How can a small helical protein grip a surface that mixes oily side chains with polar and charged ones? It has to cover the former while leaving the latter either a partner or access to water. The target here is a YcxB-like protein domain-containing protein from Leptospirillum, and the design is a 92-residue minibinder.

Target: MEKERYVLIPDKKGALWSGLFHGSALFMSGILSYEYYGQGHPSVLFYVFFFSFWLALFSGYTSVLNNCLLLTPRSLKSVTTTDKSVILEWKNGDADEIVRKLNFQGGRTILGVWGDTVDKRRVQATIRRNSVTKEQFTKLLKELEGIRDSEKSKN

Starting design: SLEDALKAGRELVKLLNKLIVAYTKQGAEKAKDVVAAGKEAAAAGLKSDSDEGKAAREKWRAAIREFLTAVLFAKLSGIIANQTINWINANQ

Backbone model:
Amino acid sequence: MEKERYVLIPDKKGALWSGLFHGSALFMSGILSYEYYGQGHPSVLFYVFFFSFWLALFSGYTSVLNNCLLLTPRSLKSVTTTDKSVILEWKNGDADEIVRKLNFQGGRTILGVWGDTVDKRRVQATIRRNSVTKEQFTKLLKELEGIRDSEKSKN
Amino acid sequence: SLEDALKAGRELVKLLNKLIVAYTKQGAEKAKDVVAAGKEAAAAGLKSDSDEGKAAREKWRAAIREFLTAVLFAKLSGIIANQTINWINANQ
């Protein structure tokens, strides 16, 4: 059984772009919630923008601090592949091993990986393309394909 | 069922993409209104205490609010569309 461990580094470029996107949403939703509250009575639009502020805040936390900058306890520290599984090591010291229903999808800037643990918990991780080297990313994708395809062939 | 939820998610993404386009176009038009109202407020005197000056600045502020609303809806539609796409990809 061979293991390959990929240690993630921060994606500073991704953090910049995602930060601008979510920062503008926070700024505008905050201003609009204030404007519509200040009309004497809270309107439906106040509540729309008030809850949109919190949605943008949580989305920004996940994208910028958790996924791009890797600065939270729930940030991914490393990914380890084996012949049959993927081990997700988190910065808080916890680990989850995907043993079933492994799947993944790559885009221009991110790789999504998900599946089930042995105790049937669904786990998901996001790996920024810039958090590993180009060689590591290509190799990781090939290993993920192998594990996914191996599981499908047993069915 | 999961299959029905995935179909609903894909329809939601189609709607959100249409909304992004519509709100972006609306934002471009409302930006013109912001410029026009700003010129009117400047012509009335930006620090004027007259009723006309106060009304011009309120009109300018309302135009800015409408512009920001359109831009925000476009951006929020994009955020929701991306999250919905991620959910679809995780479950198909």

Every structure and outcome below is a computed view of the interface, and none is a measurement. The starting design, our first working design, cannot be placed on the target with confidence. All mutations lie in the binder's second helix.

## Position 91

Q: What does N to E at position 91 do?

A: Predicted binding is greatly improved, and this variant becomes the working design. E91 adds a negative charge near the binder's end but has no consistent target partner, so contacts do not explain the gain.

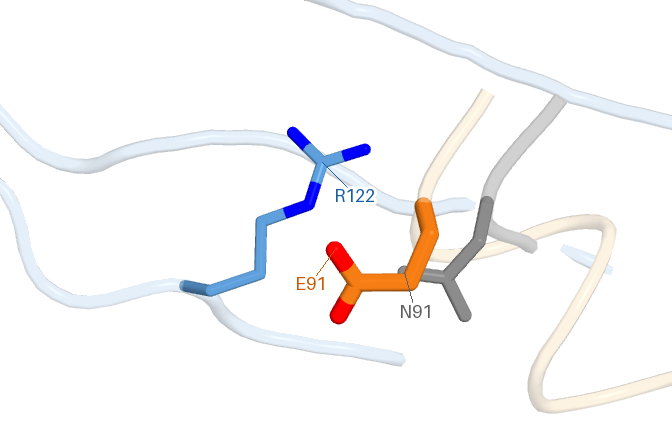
N to E at position 91 near target R122, with the old side chain gray, the new one orange and target residues blue. Each close-up shows one of several predicted models, with close polar atoms joined by dashes; some don't hold up in repeat predictions, and the text doesn't count them.

## Position 86

Q: How does N to V at position 86 fare?

A: Predicted binding is essentially unchanged, so N86 stays. It only grazes target W114 and Q124, and valine just brushes W114.

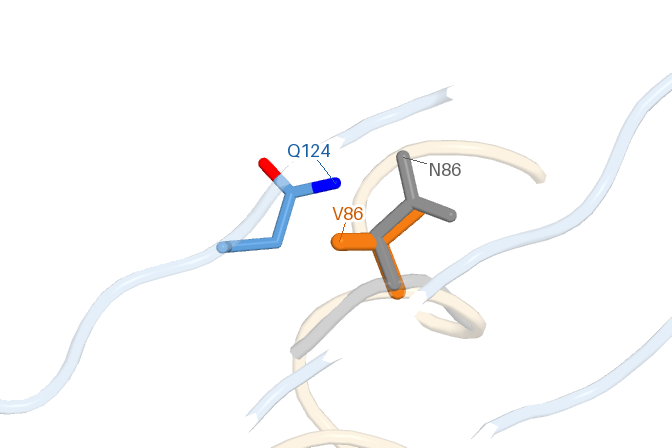
N to V at position 86, with target Q124.

## Positions 73 and 82

Q: What about F to L at position 73 with N to Q at position 82?

A: The variant is predicted to bind far worse and is dropped. F73 rests against target V48 and F49, contacts the smaller leucine does not keep. Binder A90 also leaves target W114, while binder N89 gains a backbone hydrogen bond to it. Neither residue at position 82 holds a target contact, making the lost ring the likelier, though unproven, cause.

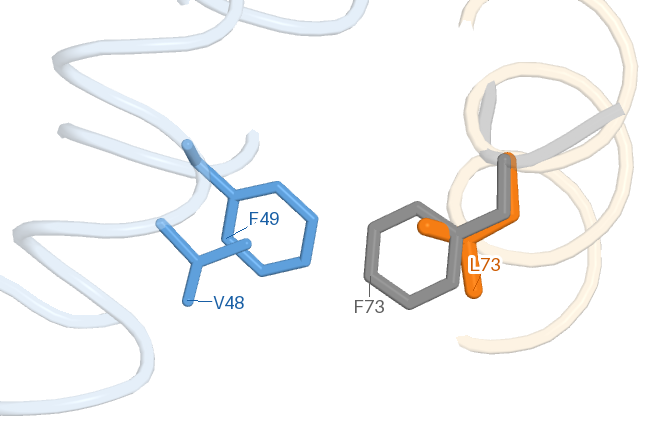
F to L at position 73, with target V48 and F49.

## Positions 65 and 83

Q: What follows from R to N at position 65 with Q to K at position 83?

A: The modelled interaction gets much weaker, and neither mutation is kept. R65 lies along target L32, E35 and Y36 and forms a salt bridge with E35, whereas Q83 has no regular partner. The variant cannot be placed reliably. Losing arginine's reach and charge may be why, but the mutations are not separated.

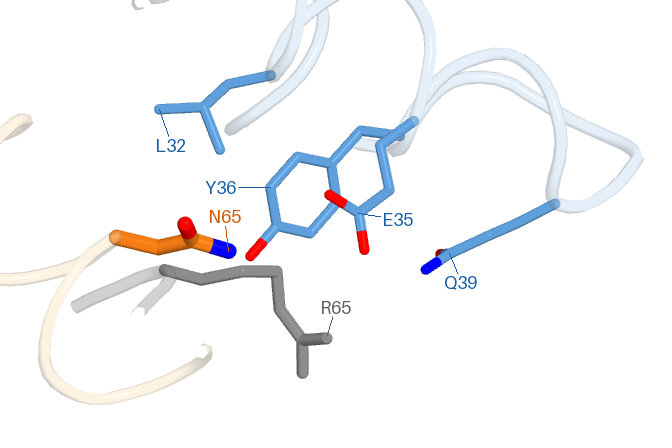
R to N at position 65, with target L32, E35, Y36 and Q39.

## Position 76

Q: How does L to K at position 76 turn out?

A: Predicted binding is sharply reduced, so L76 stays. Leucine sits against target S52, and with lysine the binder's placement becomes uncertain. Burying a charge here is plausibly costly.

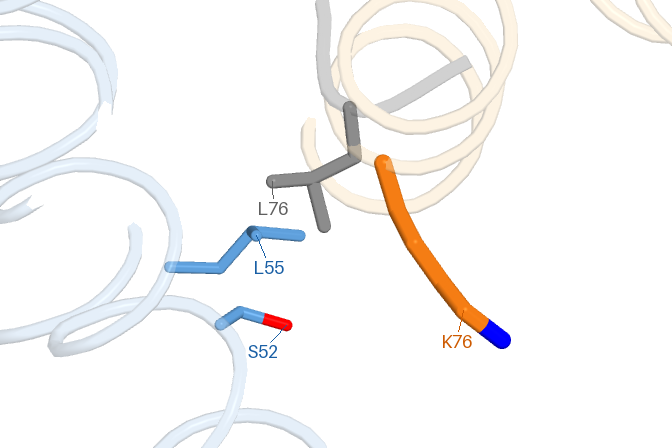
L to K at position 76, overlaid on the earlier pose, with target S52 and L55.

## Positions 69 and 90

Q: What happens with T to F at position 69 and A to Y at position 90?

A: The pair is computed to be highly unfavorable and is discarded. T69 touches target F49, while A90 meets target W114 and makes a backbone hydrogen bond to target R122. With both enlarged, no dependable complex emerges. Either ring might crowd the interface.

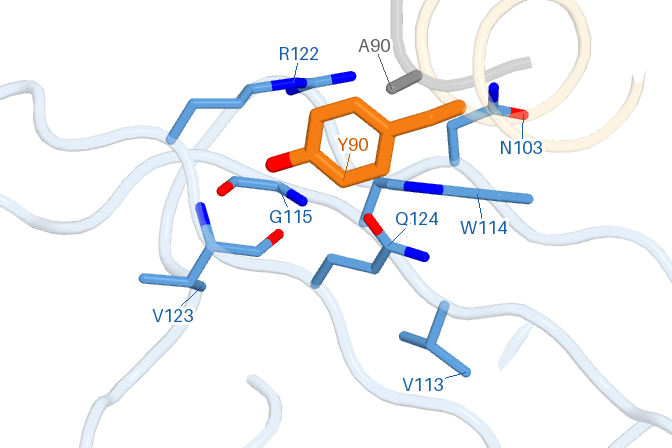
A to Y at position 90, overlaid on the earlier pose, with target residues including W114, R122 and Q124.

## Position 76 again

Q: And L to A at position 76?

A: This variant is predicted to bind much worse and is set aside. The arrangement that holds L76 against target S52 gives way to an uncertain one, perhaps because a methyl group fills too little space.

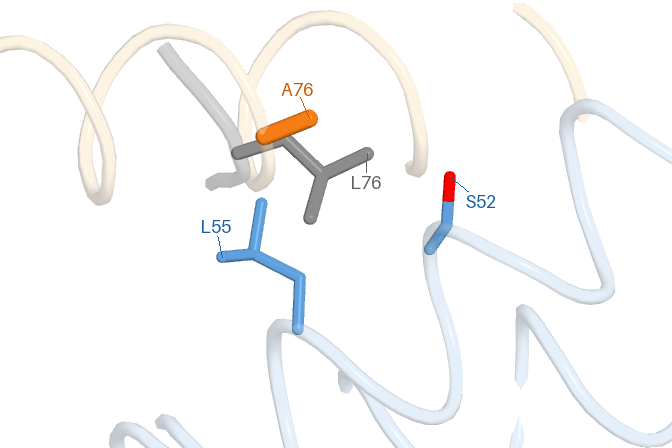
L to A at position 76, overlaid on the earlier pose, with target S52 and L55.

## Positions 75 and 78

Q: What do K to F at position 75 and G to V at position 78 do together?

A: Predicted binding is improved, and both join E91 in the working design. F75 gives up lysine's hydrogen bond to target S24 but still covers target F21, A25 and M28. V78 reaches target F21, where glycine had no lasting contact. Nonpolar side chains probably suit this oily patch, though neither mutation can be credited alone.

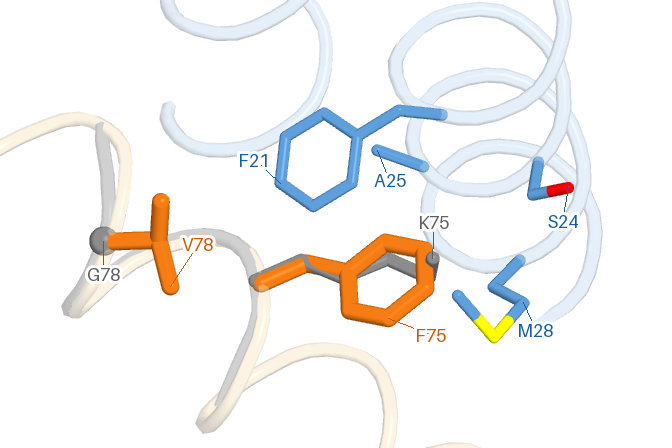
K to F at position 75 and G to V at position 78, with target F21, S24, A25 and M28.

## Position 90

Q: What is the effect of A to L at position 90?

A: It is computed to be about neutral, and A90 stays. Leucine keeps the contact with target W114 and the backbone hydrogen bond to target R122, and also leans on R122. Binder N89, however, loses its backbone hydrogen bond to target N103, possibly offsetting that.

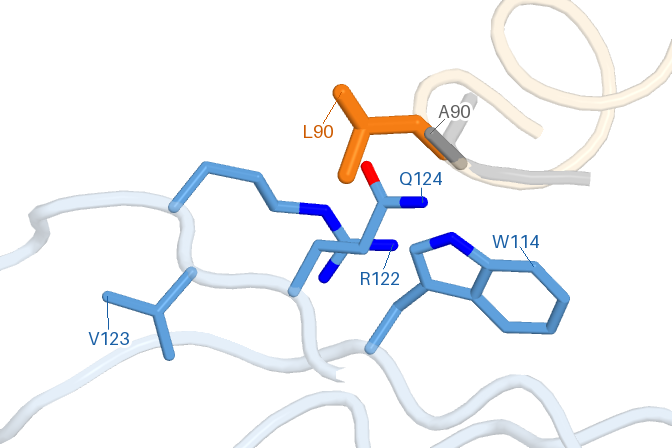
A to L at position 90, with target W114, R122, V123 and Q124.

## A ring at position 90

Q: How does A to Y at position 90 fare alone?

A: Predicted binding is about unchanged, so it is not adopted. Tyrosine keeps alanine's contacts and adds packing against target R122 and a hydrogen bond to its backbone. Binder Q92 also gains a backbone hydrogen bond there. This tolerance casts suspicion on F69 in the earlier pair, although the working design has since changed.

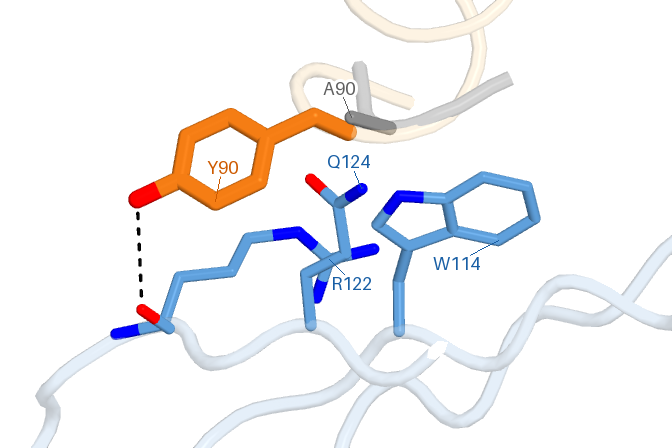
A to Y at position 90, with target W114, R122 and Q124.

## Positions 65 and 89

Q: What comes of R to H at position 65 with N to L at position 89?

A: The modelled interaction gets weaker, and the working design stands. H65 still touches target L32 and Y36 and hydrogen-bonds to Y36, but the salt bridge to target E35 is gone. L89 retains its links to target N103 and W114 but trades a hydrogen bond to target Q105 for simple contact. Either lost polar pairing could matter.

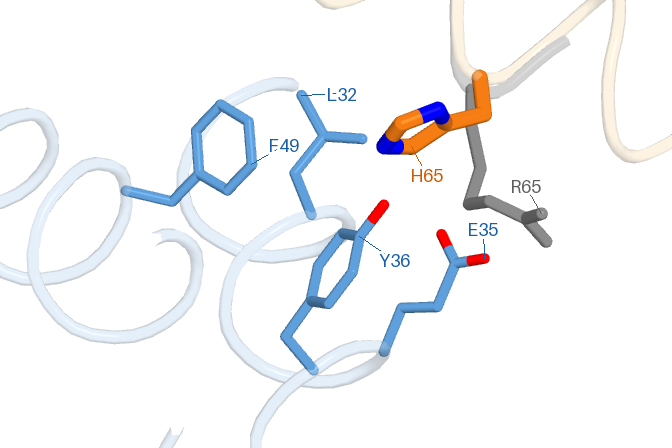
R to H at position 65, with target L32, E35, Y36 and F49.

## Position 78

Q: What does V to I at position 78 do?

A: The variant is predicted to bind about equally well, and V78 remains. Both branched side chains meet target F21, and the extra carbon finds no new partner.

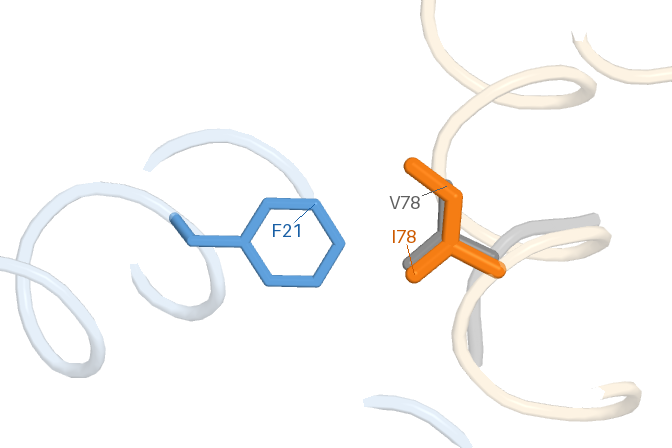
V to I at position 78, with target F21.

## Position 79

Q: How about I to A at position 79?

A: Predicted binding is greatly reduced, so I79 stays. Isoleucine spans target F21, L55 and S59, whereas alanine only skims F21, probably leaving a gap. Binder N89 also loses its backbone hydrogen bond to target N103.

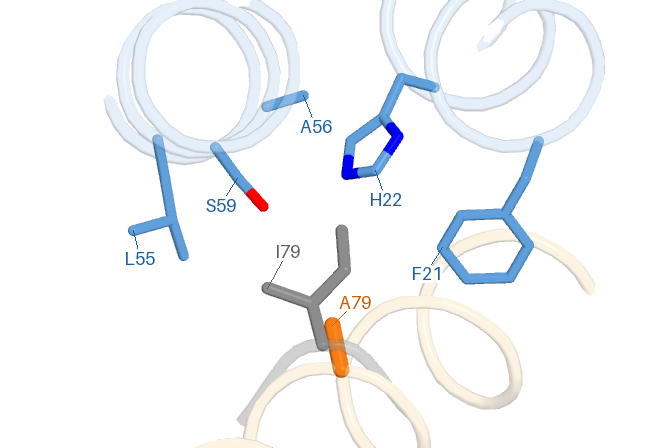
I to A at position 79, with target F21, H22, L55, A56 and S59.

## A branch at position 90

Q: What happens with A to V at position 90?

A: The modelled interaction stays much the same, and A90 is retained. Valine keeps alanine's partners and adds target Q124, while the backbone hydrogen bond of binder N89 shifts from target N103 to W114.

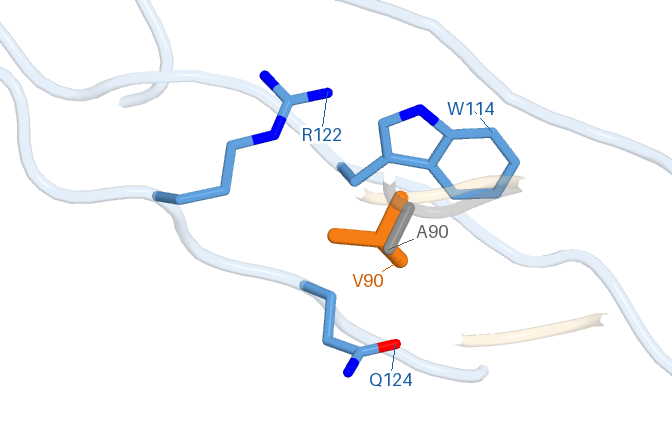
A to V at position 90, with target W114, R122 and Q124.

## An amide at position 76

Q: How does L to N at position 76 fare?

A: Predicted binding is roughly unchanged, and L76 stays. Where leucine rests against target S52, asparagine hydrogen-bonds to it and touches target L55. Unlike lysine or alanine, it is both uncharged and near leucine's size, which may explain the tolerance, though those were tried in an earlier working design.

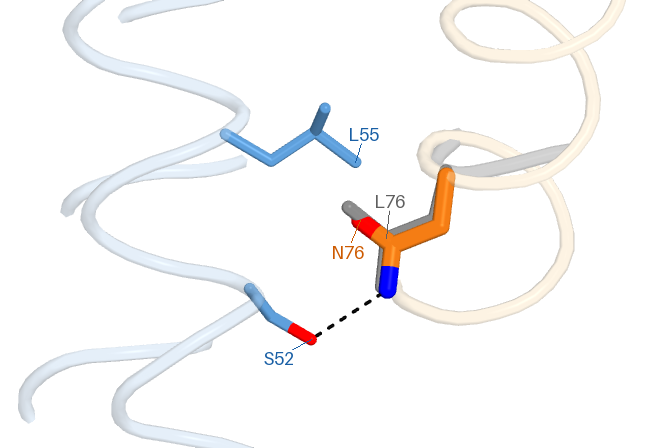
L to N at position 76, with target S52 and L55.

## Positions 68 and 79

Q: What do L to V at position 68 and I to N at position 79 do?

A: They are computed to be strongly unfavorable and are not kept. L68 covers target M28 and L32, and I79 bridges target F21, L55 and S59, but the variant has no trustworthy placement. Shortening one and making the other polar could each disrupt nonpolar packing.

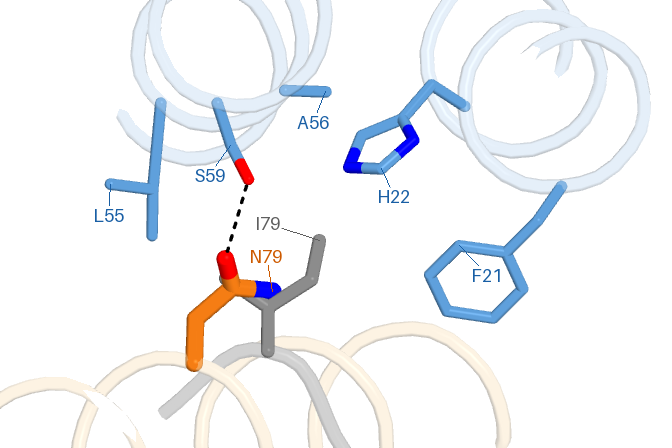
I to N at position 79, with target F21, H22, L55, A56 and S59.

## What the predictions favor

The best design carries N to E at position 91, K to F at position 75 and G to V at position 78. It has a confidently modelled interface and is predicted to bind far better than the start.

Final design: SLEDALKAGRELVKLLNKLIVAYTKQGAEKAKDVVAAGKEAAAAGLKSDSDEGKAAREKWRAAIREFLTAVLFAFLSVIIANQTINWINAEQ

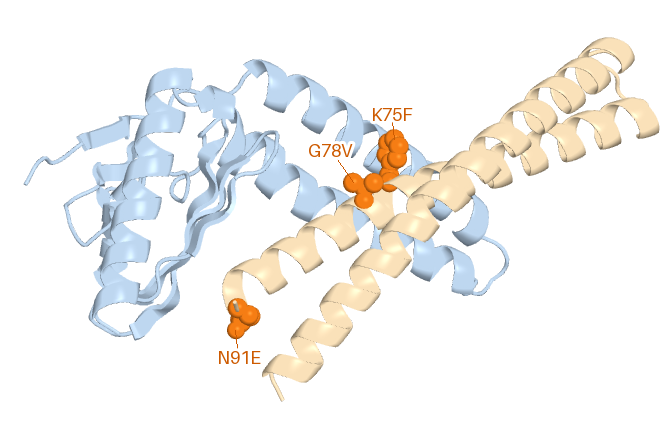
The final complex, with the target pale blue, the binder pale orange and side chains that differ from the start as orange spheres.

The predictions favor a helix that lays a mostly nonpolar face across the target's helices: binder L68, T69, V71, L72, F73, F75, L76, V78, I79 and I80. The clearest preferences are for nonpolar bulk at 79 and a medium-sized, uncharged side chain at 76. Paired mutations also suggest aromatic rings at 73 and 75, and either valine or isoleucine serves at 78.

Polar contacts flank this face. At one end, binder R61 and R65 pair with target E35. At the other, binder N89 and A90 hydrogen-bond to the target's strands, and position 90 accepts larger residues without predicted gain. Glutamate is favored at 91 for reasons the contacts do not reveal.

The predictions argue against alanine at 76 or 79 and lysine at 76. Less certainly, they disfavor shrinking binder L68 or F73, enlarging T69, making I79 polar, or giving up the polar pairings of R65 and N89.